Shaping a nanobody against a bacterial acyl-CoA thioesterase

An aspartate on a helix, a negative charge beside a patch of leucine, valine and alanine, is the most distinctive residue of the site considered here. The site belongs to the target, an acyl-CoA thioesterase from Alphaproteobacteria, and the binder is a nanobody. All structures and binding changes come from a computer model's judgment of each variant, not from measurement.

Target sequence: MTLHRLEHVVSFGDCDPAGIVFYPNYYAWMDATFHGYLRTSGPGHAALCRDLGARGVGLMETGMRYRAPASDGDRIEITLDAIDWAEKSLRASFTARVGARLIFEGFETRGLFVADAEGRLRAAPVAALRALLG

Starting nanobody: QVQLVESGGGLVQAGDSLRLSCAASGLTFIIYEMGWFRQAPGREREFVASIDPFGITRYGTDSVKGRFAISRDNAKNTMYLQMNSLKPEDTAVYYCAAKRPSRPPGDYAYWGQGTQVTVSS

Backbone model:
Amino acid sequence: MTLHRLEHVVSFGDCDPAGIVFYPNYYAWMDATFHGYLRTSGPGHAALCRDLGARGVGLMETGMRYRAPASDGDRIEITLDAIDWAEKSLRASFTARVGARLIFEGFETRGLFVADAEGRLRAAPVAALRALLG
Amino acid sequence: QVQLVESGGGLVQAGDSLRLSCAASGLTFIIYEMGWFRQAPGREREFVASIDPFGITRYGTDSVKGRFAISRDNAKNTMYLQMNSLKPEDTAVYYCAAKRPSRPPGDYAYWGQGTQVTVSS
């Protein structure tokens, strides 16, 4: 069921003065997990965009519900659990754990952005992106 | 084995309309840019229209704009060219072609056999 995973050992520098992970780092790791999926199921973000003639697989919305803190020394595992495909977007769902302890549940909603004839970016149908990720 | 098969050509009068179809097989159609080209006797093959995987269209000469409309139906692996207000100068063999968007402009990898369109005055 897991589409991709990333492991990271939390360091002192990942934490805030309270000794727990500074929340933007969770977003960085969630985002890296999505891009890791693009590299294992396809040729990676840049190559996918070049092949499709697209400008990017860009964020439209993202969020996270925090369940428990992680701290220095914790081995956190972020998993991409599912992608829900719509016509012009995808919604990626993530879970993060330290052992059995749930740290966060998160998501990213992304579009496939292309330039129109006037150079303006627009969300395009995602079926071709899905086909390349096999 | 990739195959592109054109249909819908024929002999028509000036001012008439025709709809060309290109049925594709042996490729993952939705990731390809599809194009129409034409070649009149004694002339170089020329670009008519293209449609990329996202539905973005491009047209060759000004004489084609507003008269021709390219479209695709990804569920049927088929591209179309609606040709309106046909003129004798549109007489040519029309070719369907396919390329990956990453390939240079004009670098089409697969070609159909062509369908003849003849427009009498």
């Amino acid at each position: 069921m897991t589409l991709h995973r990333l492991e990271h050992v939390v360091s002192f520098g990942d934490c805030d003065p309270a000794g727990i992970v500074f929340y933007p780092n969770y977003y960085a790791w969630m985002d890296a997990t999505f891009h890791g999926y693009l590299r294992t199921s396809g040729p990676g973000h840049a190559a996918l965009c070049r092949d499709l003639g697209a400008r990017g697989v860009g964020l439209m919305e993202t969020g996270m519900r925090y369940r428990a803190p992680a701290s220095d020394g914790d081995r956190i595992e972020i998993t991409l659990d599912a992608i829900d495909w719509a016509e012009k977007s995808l919604r990626a769902s993530f879970t993060a754990r330290v052992g059995a302890r749930l740290i966060f549940e998160g998501f990213e909603t992304r579009g496939l952005f292309v330039a129109d004839a006037e150079g303006r970016l627009r969300a395009a149908p995602v079926a071709a992106l899905r086909a390349l990720l096999g | 084995q990739v195959q592109l098969v054109e249909s819908g050509g024929g002999l028509v009068q000036a001012g008439d309309s025709l709809r060309l179809s290109c049925a594709a097989s042996g490729l993952t159609f939705i990731i390809y840019e599809m194009g129409w080209f034409r070649q009149a006797p004694g002339r170089e093959r020329e670009f008519v229209a293209s449609i990329d995987p996202f539905g973005i269209t491009r047209y060759g000469t000004d004489s084609v704009k507003g008269r021709f409309a390219i479209s695709r139906d990804n569920a049927k692996n088929t591209m179309y060219l609606q040709m309106n207000s046909l003129k004798p100068e549109d007489t040519a063999v029309y070719y369907c072609a396919a390329k990956r968007p990453s390939r240079p402009p004009g670098d089409y990898a697969y070609w159909g056999q062509g369908t003849q369109v003849t427009v009498s005055s």

Residues are numbered sequentially along each chain, not by an antibody scheme. Each round mutates the parent, the best design so far, in its binding loops, CDR1, CDR2 and CDR3. The first parent is the starting nanobody, which the model cannot place on the target with confidence.

Round 1 puts valine in place of Ile30 and lysine in place of Ile31, both in CDR1, and the variant scores below the parent. One mutation trims a hydrophobic side chain and the other introduces a positive charge. Neither design has a reliable pose, and the loss cannot be assigned to either mutation alone.

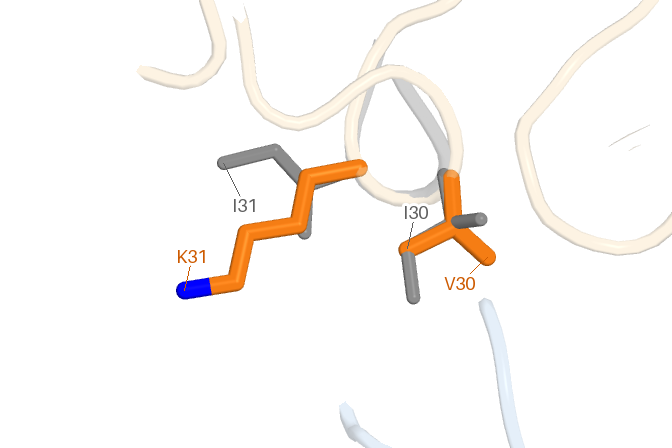
Valine and lysine in place of Ile30 and Ile31, with the old binder laid onto the new pose, old side chains gray and new ones orange; target residues, blue elsewhere, are too distant to draw. Each close-up shows one of several predicted models, with close polar atoms joined by dashes; only those that persist from model to model count as bonds in the text.

Round 2 tries proline in place of Ser102 in CDR3, and the result is expected to be a weaker binder. Proline removes a hydroxyl and restricts the backbone, but with the pose still uncertain, no contact explains the drop.

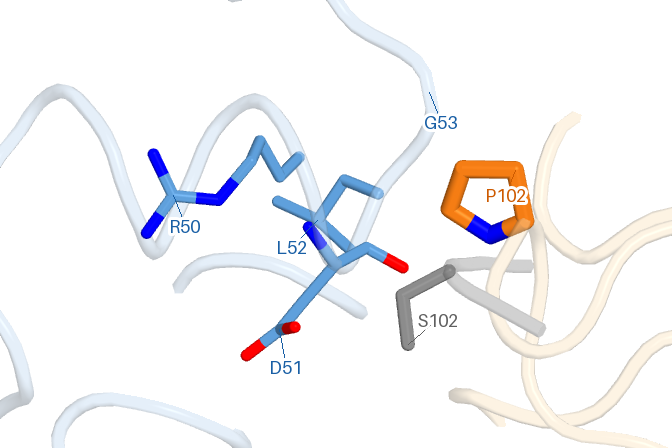
Proline in place of Ser102, with target residues Arg50, Asp51, Leu52 and Gly53.

In round 3, tyrosine in place of Ile31 scores below the parent. A large aromatic ring replaces a compact, branched side chain in CDR1, and the nanobody still finds no definite position.

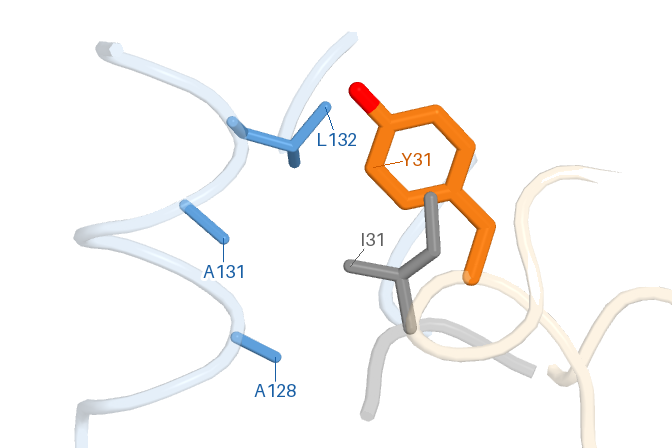
Tyrosine in place of Ile31, near the target's Ala128, Ala131 and Leu132.

Round 4 puts methionine in place of Ile31 and also gives a predicted weaker binder. The side chain stays hydrophobic but becomes longer and more flexible. Again there are no dependable contacts to interpret.

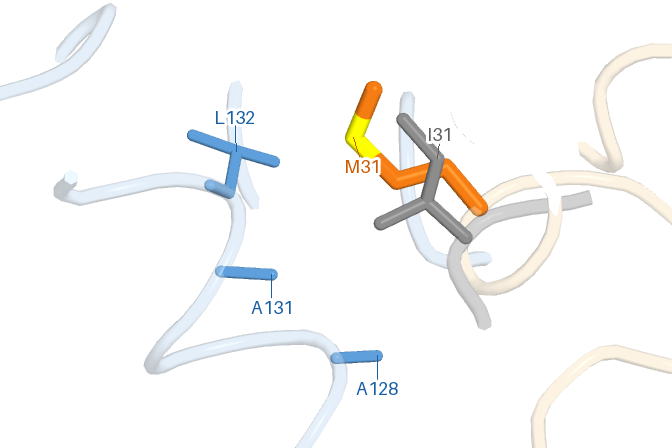
Methionine in place of Ile31, with target residues Ala128, Ala131 and Leu132.

With proline in place of Ile30, round 5 scores below the parent. Constraining the CDR1 backbone here does not settle the pose, and the starting nanobody remains the parent.

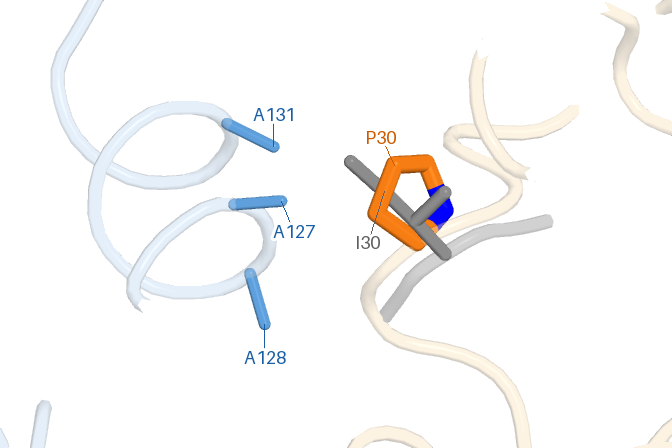
Proline in place of Ile30, near the target's Ala127, Ala128 and Ala131.

Round 6 puts methionine in place of Ile56 in CDR2, and this variant is expected to be a stronger binder. The model now places the nanobody with some confidence, with Met56 lying against Asp116 at the end of a target strand. This is a packing contact, and a flexible, unbranched side chain may fit there more easily than isoleucine. Met56 is carried forward.

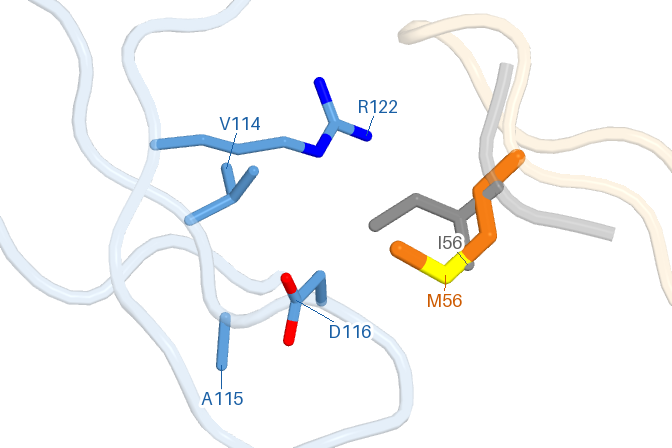
Methionine in place of Ile56, with target residues Val114, Ala115, Asp116 and Arg122.

In round 7, methionine in place of Pro101 scores about level with the parent. Both the old and the new CDR3 residue rest against the target's Leu52, so one hydrophobic contact appears to substitute for another. The parent keeps its proline.

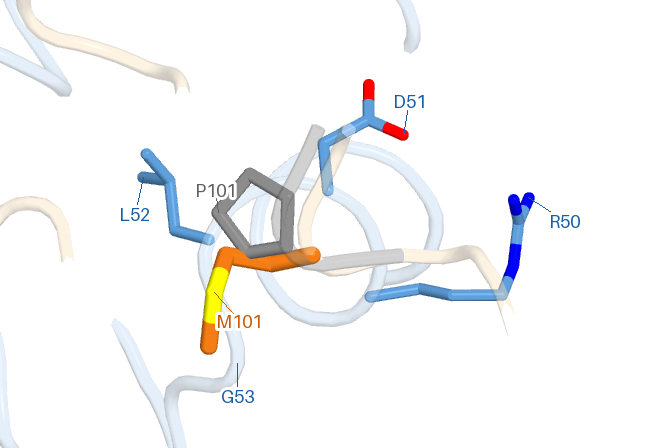
Methionine in place of Pro101, beside the target's Arg50, Asp51, Leu52 and Gly53.

Round 8 tries tyrosine in place of Pro101 and scores far below the parent. Proline touched the target's Leu52, whereas the tyrosine variant cannot be placed reliably. Since methionine is tolerated, the likely difficulty is the broad, rigid aromatic ring rather than the loss of proline.

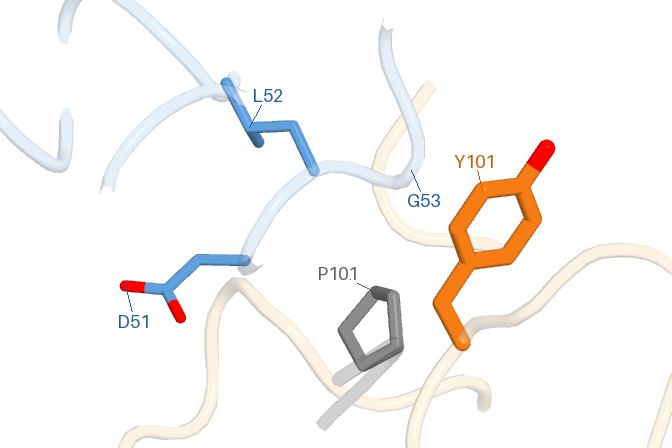
Tyrosine in place of Pro101, with target residues Asp51, Leu52 and Gly53.

Phenylalanine in place of Arg100, in round 9, is expected to make a much weaker binder. In the parent, this CDR3 arginine forms a salt bridge with the target's helical aspartate, Asp51. Phenylalanine offers the carboxylate neither a charge nor a hydrogen bond, which may be why the pose becomes uncertain.

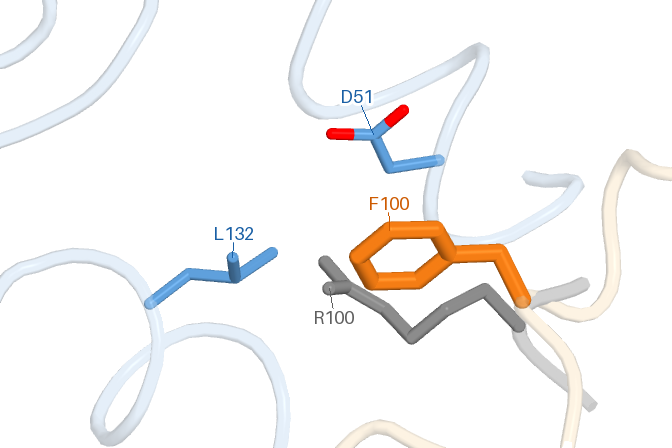
Phenylalanine in place of Arg100, near the target's Asp51 and Leu132.

Round 10 puts valine in place of Ile31, and predicted binding is essentially unchanged. Valine keeps isoleucine's contacts with Ala128 and Leu132 on a target helix. Both side chains are hydrophobic and branch at the beta carbon, so isoleucine's extra carbon seems to matter little. Ile31 stays.

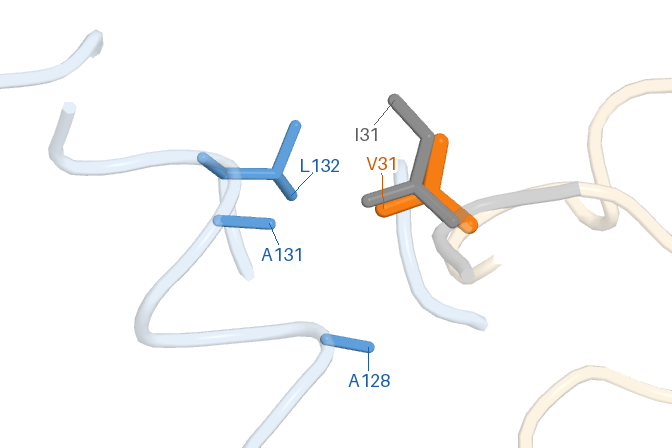
Valine in place of Ile31, with target residues Ala128, Ala131 and Leu132.

In round 11, asparagine in place of Ser102 scores below the parent. Serine sits against the target's Asp51 and hydrogen bonds to it, while the asparagine variant has no trustworthy pose. An amide can also donate hydrogen bonds, but its reach and geometry may suit this spot less well.

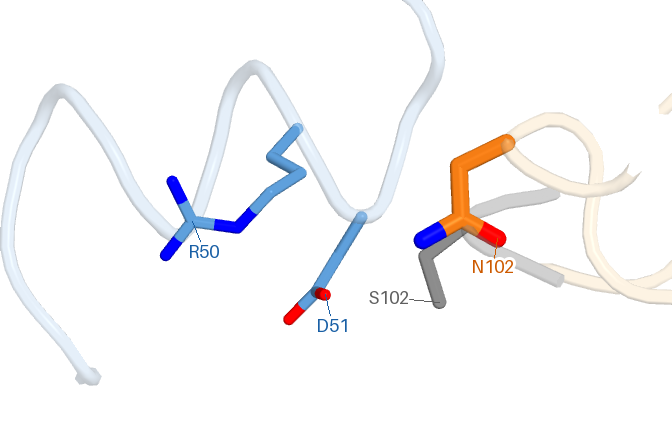
Asparagine in place of Ser102, beside the target's Arg50 and Asp51.

Round 12 tests tyrosine in place of Arg100, and the variant falls far below the parent. The salt bridge to the target's Asp51 is lost, along with confidence in the pose. A hydroxyl on the ring is apparently no substitute for a positive charge.

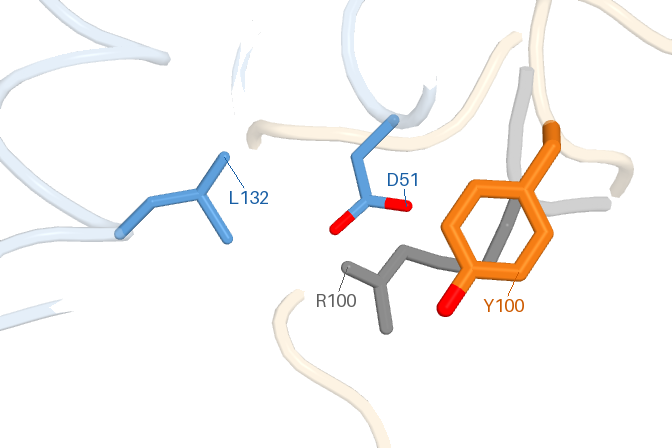
Tyrosine in place of Arg100, with target residues Asp51 and Leu132.

Round 13 puts valine in place of Phe54 in CDR2, giving what is expected to be a much weaker binder. The phenylalanine ring lies across the target's Leu52, Leu112, Val114 and Ala124, a hydrophobic patch assembled from helix, strand and loop. Valine is probably too short to span it, and the nanobody no longer has a clear position.

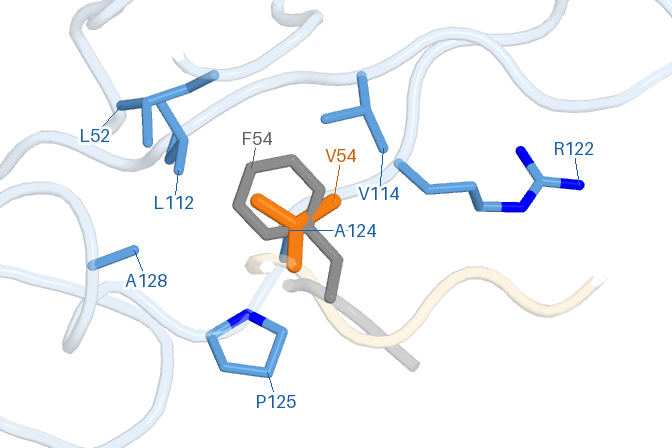
Valine in place of Phe54, among target residues including Leu52, Leu112, Val114 and Ala124.

In round 14, valine in place of Ile30 scores above the parent. Both residues touch the target's Ala127 and Ala128, so the contacts do not explain the gain, although a smaller side chain may sit more comfortably against these helical alanines. The same mutation was part of the losing pair in round 1, but there it came with Lys31 and without Met56. Val30 joins Met56 in the parent.

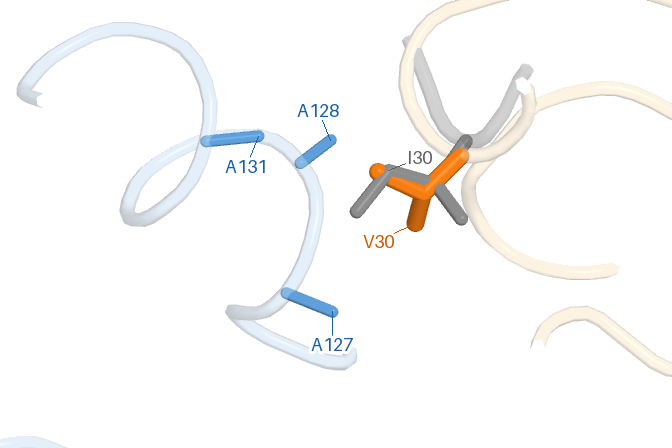
Valine in place of Ile30, near the target's Ala127, Ala128 and Ala131.

With glutamine in place of Arg100, round 15 scores far below the parent. Glutamine is polar and flexible but shorter and neutral, so it cannot keep the salt bridge to the target's Asp51, and the pose becomes unreliable. Nonpolar and polar replacements fare similarly, which suggests that arginine's charge and reach are what count.

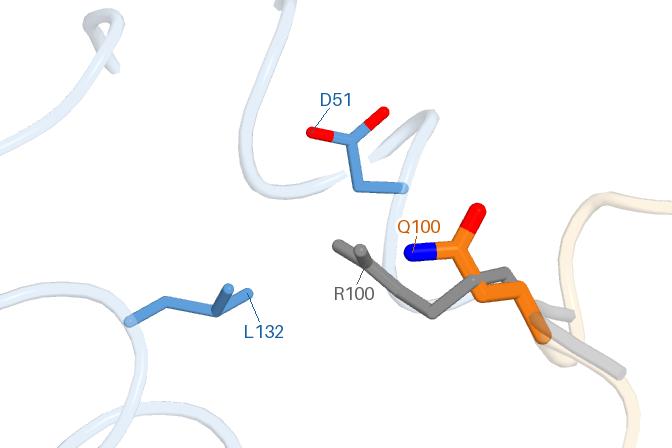
Glutamine in place of Arg100, with target residues Asp51 and Leu132.

Round 16 tries methionine in place of Ile31 on the present parent, and the variant is expected to be a much weaker binder. Isoleucine nestles against the target's Ala128 and Leu132, while methionine leaves the model unsure of the complex. Valine was tolerated here and tyrosine was not, so this position seems to need a compact, branched shape as well as hydrophobicity.

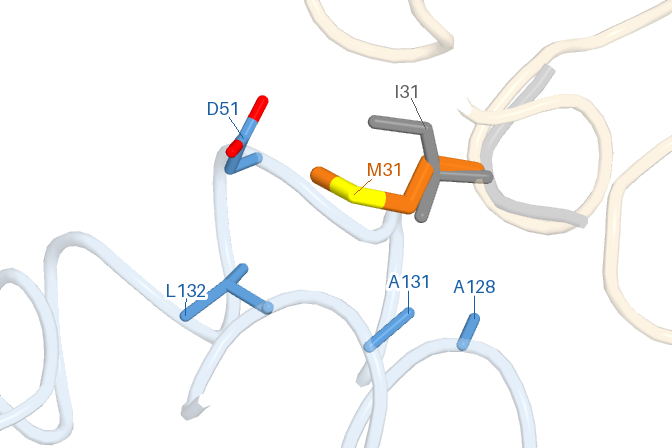
Methionine in place of Ile31, near the target's Asp51, Ala128, Ala131 and Leu132.

In round 17, histidine in place of Ser102 scores below the parent. Histidine retains both the hydrogen bond and the packing with the target's Asp51, so the contacts do not account for the loss. Its larger ring may simply be harder to accommodate.

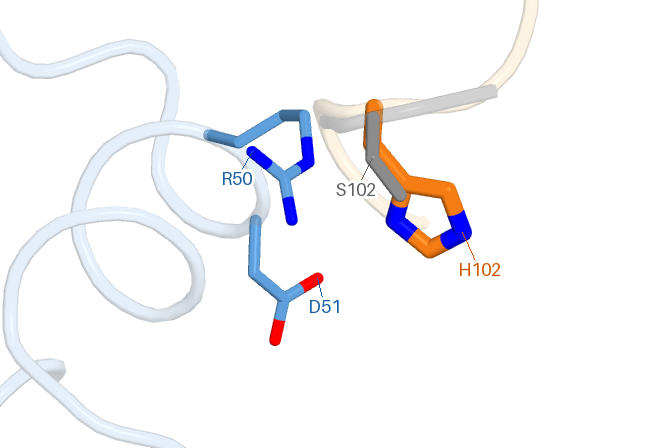
Histidine in place of Ser102, with target residues Arg50 and Asp51.

Round 18 combines tyrosine in place of Phe54 with methionine in place of Pro101, and the result is expected to be a stronger binder. Tyr54 keeps the ring's contacts with the target's Leu112, Val114 and Ala124, adds Pro125, and trades packing against Leu52 for a hydrogen bond to that residue's backbone. Met101 lies against Leu52, where this parent's proline only grazed the target's Asp51 and Leu52. Nearby, the binder's Ser102 stops packing against Asp51.

Methionine at 101 made little difference on an earlier parent, which hints that the tyrosine hydroxyl matters. Tyr54 is never tested alone, however, so the gain belongs to the pair. Both mutations are kept.

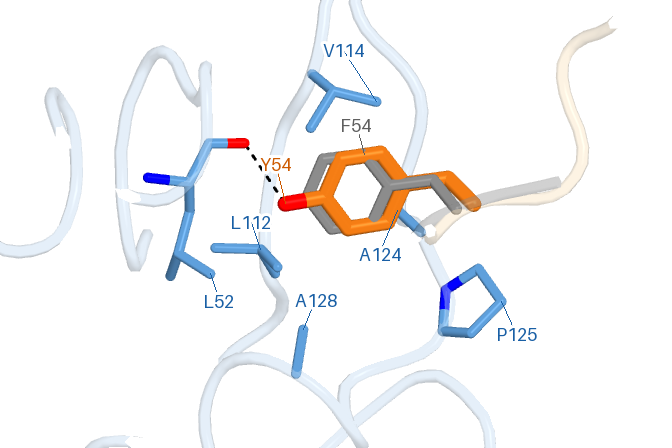
Tyrosine in place of Phe54, among target residues including Leu52, Leu112, Val114, Ala124 and Pro125.

The best design is the product of round 18, carrying Val30, Tyr54, Met56 and Met101. It scores far above the starting nanobody, though its predicted interface is only moderately confident.

Final nanobody: QVQLVESGGGLVQAGDSLRLSCAASGLTFVIYEMGWFRQAPGREREFVASIDPYGMTRYGTDSVKGRFAISRDNAKNTMYLQMNSLKPEDTAVYYCAAKRMSRPPGDYAYWGQGTQVTVSS

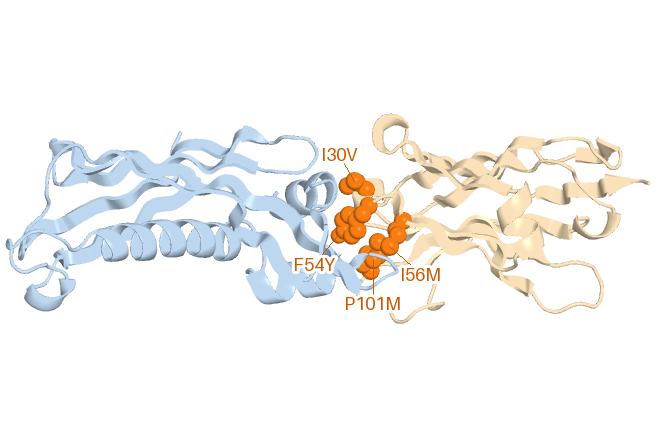
The whole final complex, with the target pale blue, the binder pale orange and the side chains that differ from the start as orange spheres.

Against this target, the predictions favor a binder that pairs a charge with Asp51 and covers the hydrophobic surface beside it. On the nanobody, that means arginine at 100 for the salt bridge and an aromatic ring at 54 over the target's Leu112, Val114 and Ala124. The preferred combination is tyrosine at 54, bonding to the backbone of the target's Leu52, with methionine at 101 resting on that same leucine. Around this core, the model favors flexible methionine at 56 against the target's Asp116, and compact, branched side chains against the target helix that bears Ala127, Ala128 and Leu132: valine at 30, and isoleucine or valine at 31. At binder position 102, the small serine is preferred to proline, asparagine or histidine. The changes to avoid most, because they bring the largest predicted losses, are a neutral residue at 100, a small side chain at 54, tyrosine at 101 and methionine at 31.